The target is the uncharacterized protein YisX from Bacillus subtilis.

Target sequence: MNKIAIQKPNIPENLQTADFHDAVTQDDVISMHLFEDCTICGEDIERLCVEKTVFRNVVFIDVSFRHIELTDVIFEKCDLSNADFSGAVIHRTSVKQSKMVGMNVAEATLRNVSFEECHGHFSSFSYSNMKQVRFDHCALMQSECSDTVLQQTHFDGCELEGASFTGTSLQNMDISTCRFEQLHVSLDKLKGCKIAPEHAIAFARALGAVIV

Starting nanobody, numbered sequentially along its chain: QVQLVESGGGLVQAGGSLRLSCAASGLTPSIRALAWFRRAPGKEREFVAAISLRGDRTYYADSVKGRFTISRDHAKNTVSLQMNSLRPEDTAVYYCAANPVPAWDEPLPEDDVLYWGQGTRVTVSA

In silico complex, binder last:
């Protein structure tokens, strides 16, 4: 299987450690930090900028980071469930083995981003612009990718049951390795979309066929 | 709607200086950087310099580092490129660009640019 080339986070070897509040500058910037084995709770910072930073085993509770800027960031074994990252700009960022249930990534711009082995049921990426993004073995049941621009973006081995791509072009996309019985799509935006034979039933239902 | 309008181009002798300006309007929240690119005759467009909308981060192509300075005037919503120690090989059409992606340790890819200006010509005579 050909994988799309995605630039990886460029993070220096020596990172500082500090509590979240001590790490955030008065200009709402976090740079060159490691957060490990902690909880970030109740934070509301618009246009937070995070760069060259690692979050490992961090739980985010009741956080609102609208218009967050991420550059050279790693989230590993984190819980980002229900976090509000709407309007984000995300570049060279990796999310690994993390929980993103109900996470809001709507209206975001993503470039060189990988999601690997993540649990993101009910997450939203609607109205987003993605280029060079990979979802690799992610659980994305009932997630939203409506009205989204996908360029050089790949879903490999993902669970997509009930996910929505309404208004999103799937032209020439390959979702054949994904799992779903129902997928919400715009039928006029599927030209060249590659599917497995078992997926054909989902599209027959979308055309109004009753499968017995 | 995003509009980028360049000005300040012209003819200058080698060793001279020139200041380009880009008036930016209609910037969307997804835009986090403004940049200058250039296209020399017969060549592909190449990255010159970028600045964050905050004005606190800059990045320069190796060919102009130390000679060119990018800056931003928040009050006028303009971005400027001060070009010193100009060489004939700096002759090009210079384009203002708006990017969503803040990459401060490498050239911004041309393909990531969301909006382009129409360009302003700089000619450096020997």
């Amino acid at each position: 299987m050909n994988k799309i080339a995605i630039q990886k986070p460029n993070i220096p070897e020596n990172l500082q450690t500090a509590d979240f509040h001590d790490a955030v500058t008065q200009d709402d910037v976090i740079s060159m930090h490691l957060f490990e084995d902690c909880t970030i709770c109740g934070e509301d910072i618009e246009r937070l900028c995070v760069e060259k930073t690692v979050f490992r085993n961090v739980v985010f509770i009741d956080v609102s980071f609208r218009h967050i800027e991420l550059t050279d960031v790693i989230f590993e074994k984190c819980d980002l469930s229900n976090a509000d990252f709407s309007g984000a700009v995300i570049h060279r960022t990796s999310v690994k083995q993390s929980k993103m249930v109900g996470m809001n990534v709507a209206e975001a711009t993503l470039r060189n981003v990988s999601f690997e082995e993540c649990h993101g049921h009910f997450s939203s990426f609607s109205y987003s612009n993605m280029k060079q993004v990979r979802f690799d073995h992610c659980a994305l049941m009932q997630s939203e990718c409506s009205d989204t621009v996908l360029q050089q973006t790949h879903f490999d081995g993902c669970e997509l049951e009930g996910a929505s791509f309404t208004g999103t072009s799937l032209q020439n996309m390959d979702i054949s390795t994904c799992r779903f019985e129902q997928l919400h799509v715009s039928l006029d935006k599927l030209k060249g979309c590659k599917i497995a034979p078992e997926h054909a039933i989902a599209f027959a239902r979308a055309l109004g066929a009753v499968i017995v | 709607q995003v509009q980028l309008v360049e000005s300040g181009g012209g003819l200058v002798q080698a060793g001279g200086s020139l200041r380009l300006s880009c008036a930016a309007s209609g910037l969307t929240p997804s835009i986090r950087a403004l940049a200058w690119f250039r296209r020399a005759p017969g060549k592909e467009r190449e990255f010159v310099a970028a600045i964050s909308l905050r004005g606190d981060r800059t990045y320069y192509a190796d060919s102009v580092k130390g000679r060119f300075t990018i800056s931003r005037d928040h009050a006028k919503n303009t971005v400027s490129l001060q070009m010193n120690s100009l060489r004939p090989e700096d002759t090009a059409v210079y384009y203002c660009a708006a990017n969503p992606v803040p990459a401060w340790d490498e050239p911004l890819p041309e393909d990531d640019v969301l909006y382009w200006g129409q360009g302003t010509r700089v000619t450096v005579s020997a």

Every structure and binding outcome here comes from computation, and nothing has been measured.

Q: Is predicted binding impaired by the binder mutations R32→H and D56→G?

A: No, it's preserved. In CDR1, R32 forms a salt bridge with target E69 and hydrogen bonds to the backbone of target H67 and G87. Histidine gives these up but hydrogen bonds to E69 and still rests against target V89, which may compensate. Position 56 makes no lasting contact either way. The starting design remains the parent, on which the next candidate is built.

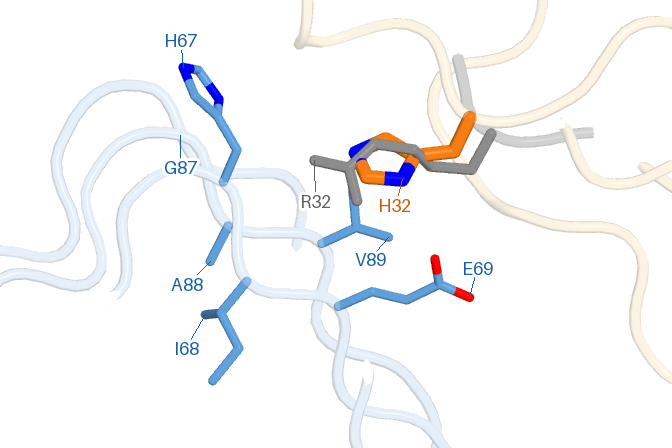
R32→H beside target H67, E69, G87 and V89, with the old side chain gray, the new one orange and target residues blue. In every panel, a dashed line is a polar contact in that particular model; the description keeps to bonds found in a majority of the models.

Q: Does D112→E make this binder stickier to the target in the model?

A: No, about equally sticky. At this CDR3 position, either acid forms salt bridges with target R111 and K131, so the extra length seems tolerable here. The parent stays.

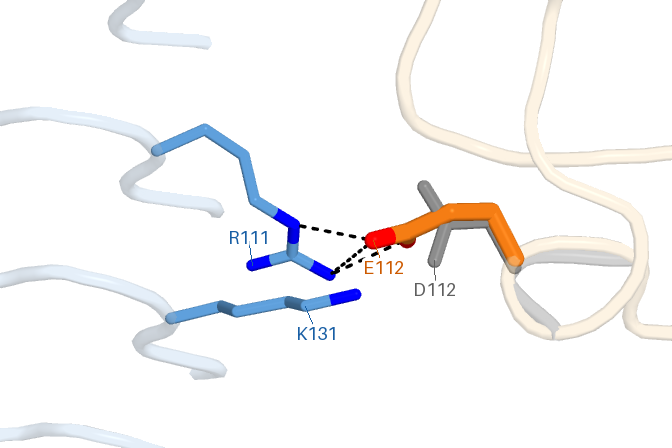
D112→E with target R111 and K131, the old binder laid onto the new pose.

Q: Say we engineer R54→M and P100→Y into the binder. Gain, loss, or no real change in predicted binding?

A: No real change. In CDR2, methionine lies against target R47, replacing arginine's contacts with target C49 and the D27 backbone. In CDR3, tyrosine keeps proline's contact with target T109 and adds a hydrogen bond to target N129. The pose shifts, and gains and losses appear to cancel. Neither mutation is kept.

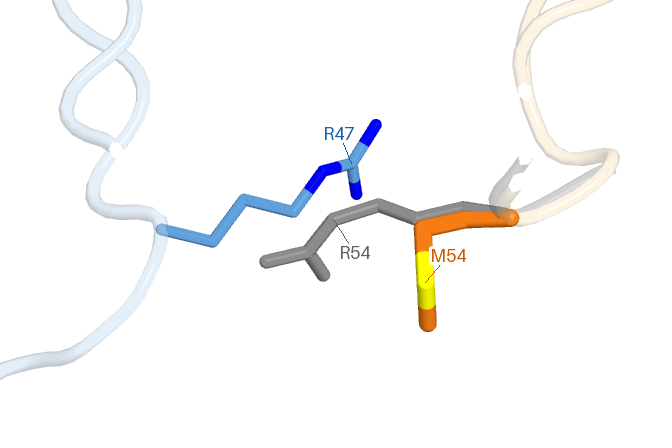
R54→M with target R47, the old binder laid onto the new pose.

Q: Is modelled binding impaired by W104→S and P109→D?

A: Not at all; it's slightly enhanced. Neither original CDR3 residue holds a steady contact. Now S104 grazes target R92, and D109 forms a salt bridge with target K131. That charge pair is a plausible cause, though the mutations are not tested separately. This candidate becomes the parent.

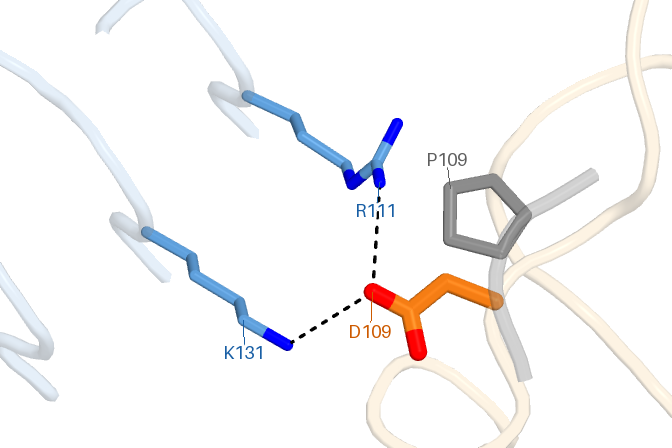
P109→D with target R111 and K131.

Q: Are P100→L and V101→I predicted to make the binder stickier?

A: No, about equally sticky. Where proline sits against target T109, leucine only brushes target V89, T109 and R111. Isoleucine exchanges valine's packing against target H91 for target R111. Nonpolar contact seems to move without improving, and the parent stays.

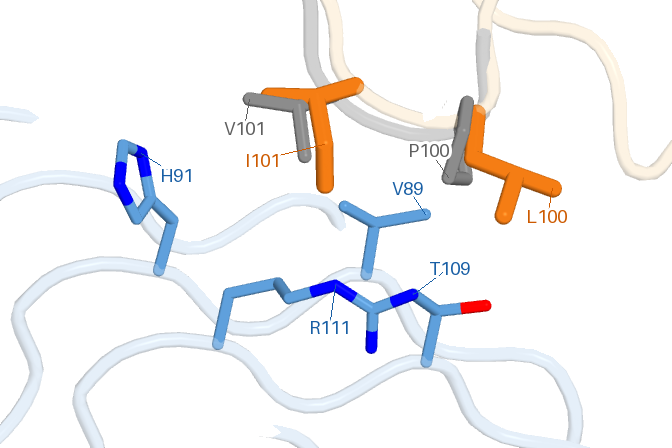
P100→L and V101→I with target V89, H91, T109 and R111.

Q: Say we put D112→Y into the binder. Gain, loss, or no real change in computed binding?

A: A large loss. D112 pairs with target R111 and K131, and a bulky, neutral tyrosine cannot make those salt bridges. This probably explains the result, but the candidate has no reliable pose to inspect. It is dropped.

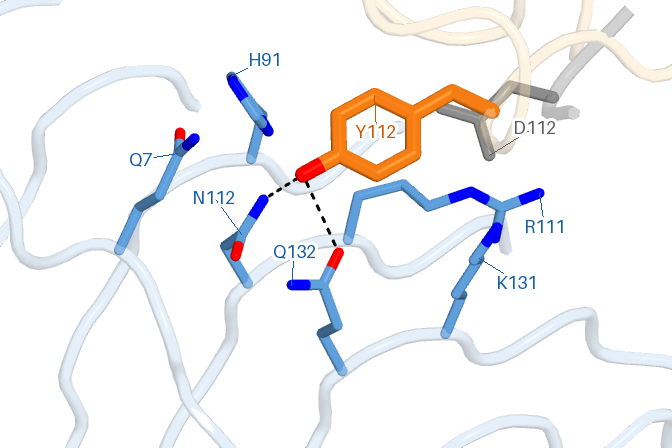
D112→Y with target residues including H91, R111 and K131.

Q: Is predicted binding impaired by R32→H together with D112→E?

A: Yes, severely. The parent's R32 and D112 form salt bridges with target E69 and with target R111 and K131 respectively, while the candidate cannot be placed with confidence. Both mutations are tolerated in separate candidates from the starting design, so perhaps disturbing both anchors is too much, or this parent is less forgiving. The parent stays.

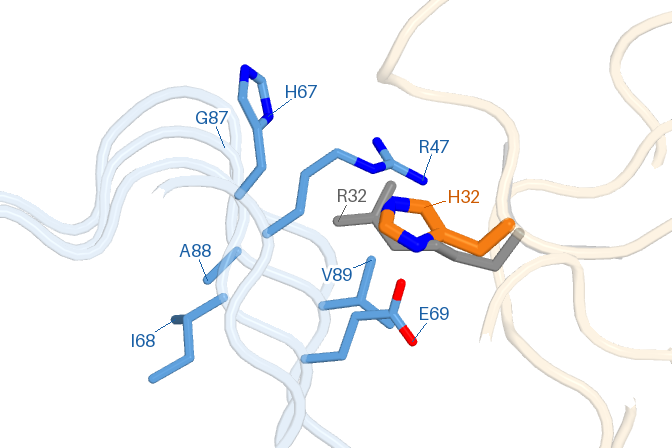
R32→H with target R47, H67, E69, G87 and V89.

Q: Do V101→D and D112→E make the modelled binder stickier?

A: No, far less sticky, and no trustworthy pose emerges. V101 rests against target H91, and burying a charge there may be costly. Lengthening D112 could also upset its pairing with target R111 and K131, so neither mutation takes the blame alone. Both are discarded.

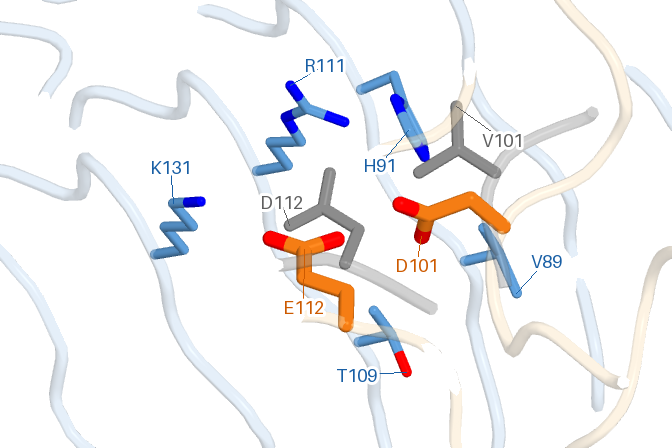
V101→D and D112→E with target V89, H91, T109, R111 and K131.

Q: Say we introduce R57→K and V101→T. Gain, loss, or no real change in expected binding?

A: Loss. In the parent, R57 of CDR2 pairs with target E51, and V101 touches target H91. Lysine's shorter reach or threonine's polarity could be responsible, but the new pose is too uncertain to tell. The parent stays.

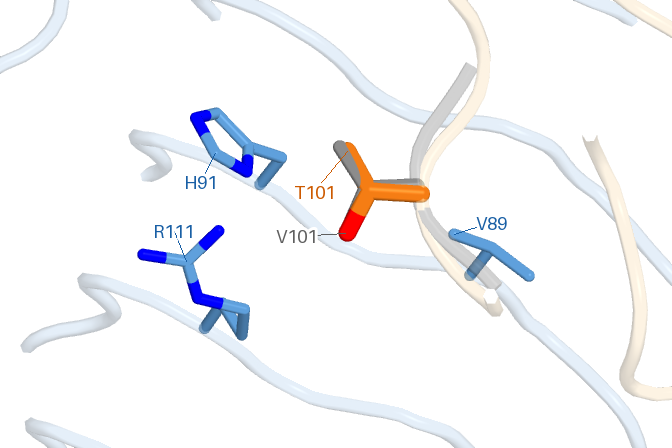
V101→T with target V89, H91 and R111.

Q: Is computed binding impaired by D105→E?

A: Yes, impaired. This CDR3 acid switches its salt bridge from target R92 to target K52 and remains near the like charge of target D72. Elsewhere, despite some new contacts, binder R57 loses its bridge to target E51. The longer side chain may unsettle the wider fit, and D105 is retained.

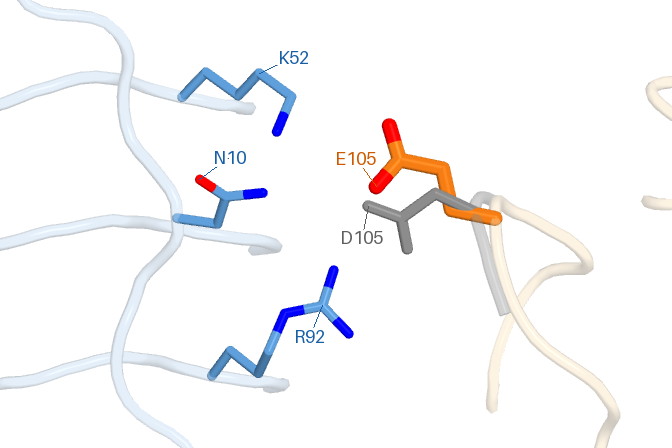
D105→E with target N10, K52 and R92.

Q: Is P29→S expected to make this binder stickier?

A: No, about equally sticky. Proline and serine both merely skim target R47 and H67, suggesting that this CDR1 side chain contributes little. The parent stays.

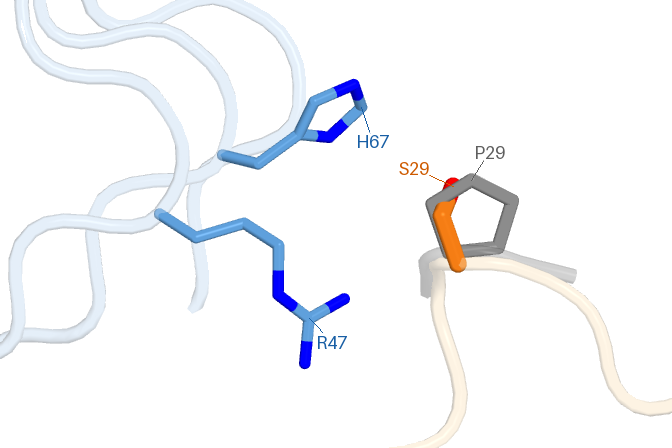
P29→S with target R47 and H67.

Q: Say we engineer in G55→R and V101→I. Gain, loss, or no real change in predicted binding?

A: Gain. In CDR2, glycine has no steady contact, whereas arginine lies against target V29 and forms a salt bridge with target E51. Packing at binder position 101 moves from target H91 to R111. Since V101→I brings no gain alongside P100→L, the arginine is the likelier contributor, although no candidate isolates it. Both mutations pass into the new parent.

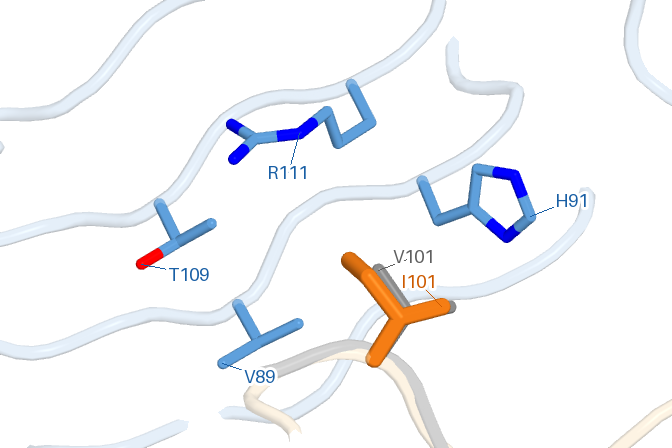
V101→I with target V89, H91, T109 and R111.

Q: Is modelled binding impaired by S30→R?

A: Not at all; it's enhanced. In CDR1, serine hardly reaches target V89, while arginine hydrogen bonds to target T109. Its length apparently brings a new polar partner within range. This candidate becomes the parent.

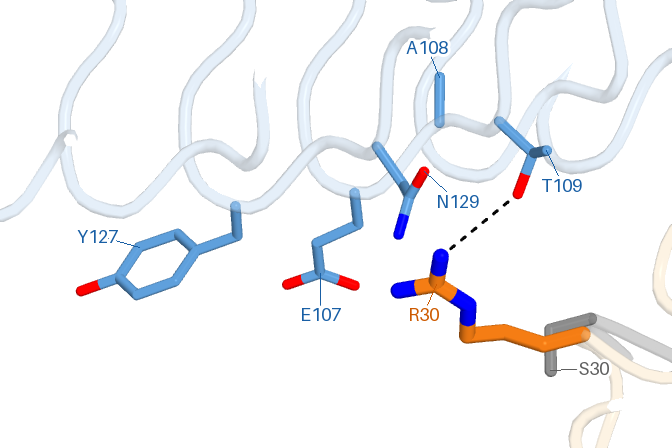
S30→R with target E107, A108, T109, Y127 and N129.

Q: Are P100→L and D112→E predicted to make the binder stickier?

A: No, less sticky. Leucine keeps the contact with target T109 and adds target N129. Glutamate holds target R111 but loses target K131, which binder D111 picks up. Binder R55 also leaves target V29, and binder E106 loses its hydrogen bond to target Q7. These losses may outweigh the gains, and neither mutation is kept.

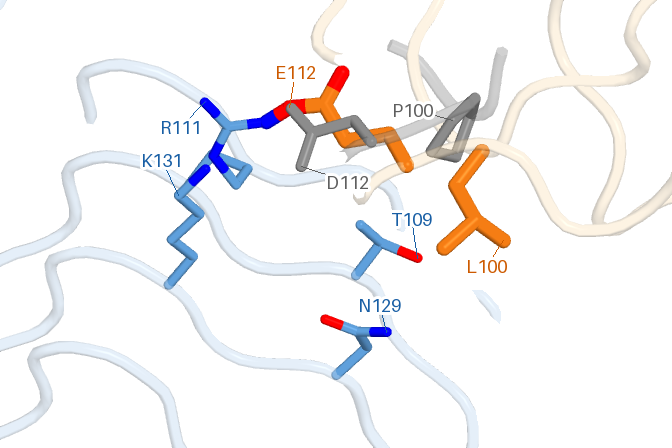
P100→L and D112→E with target T109, R111, N129 and K131.

The best design overall carries S30→R, G55→R, V101→I, W104→S and P109→D. It is predicted to bind far better than the start, with moderate confidence in the interface.

Final sequence: QVQLVESGGGLVQAGGSLRLSCAASGLTPRIRALAWFRRAPGKEREFVAAISLRRDRTYYADSVKGRFTISRDHAKNTVSLQMNSLRPEDTAVYYCAANPIPASDEPLDEDDVLYWGQGTRVTVSA

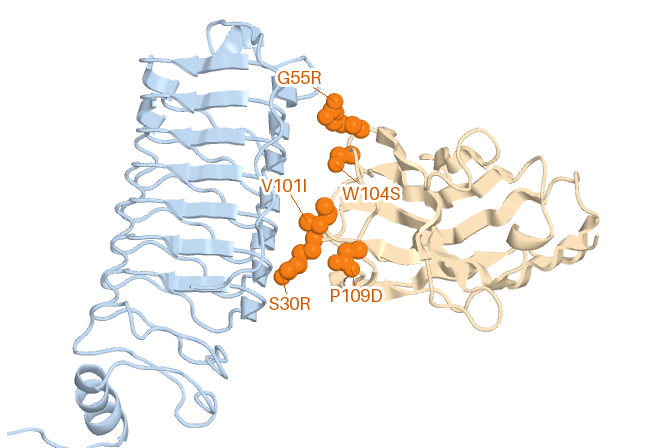
The final complex, with the target pale blue, the binder pale orange and side chains that differ from the start as orange spheres.

Against YisX, the predictions favor arginines in CDR1 and CDR2. Binder R30 reaches target T109, R32 pairs with target E69, R54 hydrogen bonds to the target backbone, and R55 and R57 share target E51. In CDR3 they favor acids, with binder D105 and E106 facing target R92, D109 facing target K131, and D112 bridging target R111 and K131. Nonpolar binder P100 and I101 cover target T109, H91 and R111.

The predictions argue against tyrosine at binder position 112, glutamate at 105 and, less certainly, polar or charged residues at 101. Glutamate at 112 is tolerated alone in the starting design, but every later pairing that includes it fares worse. Keeping a charge is therefore not always enough, and the shorter aspartate is the safer choice at both 105 and 112.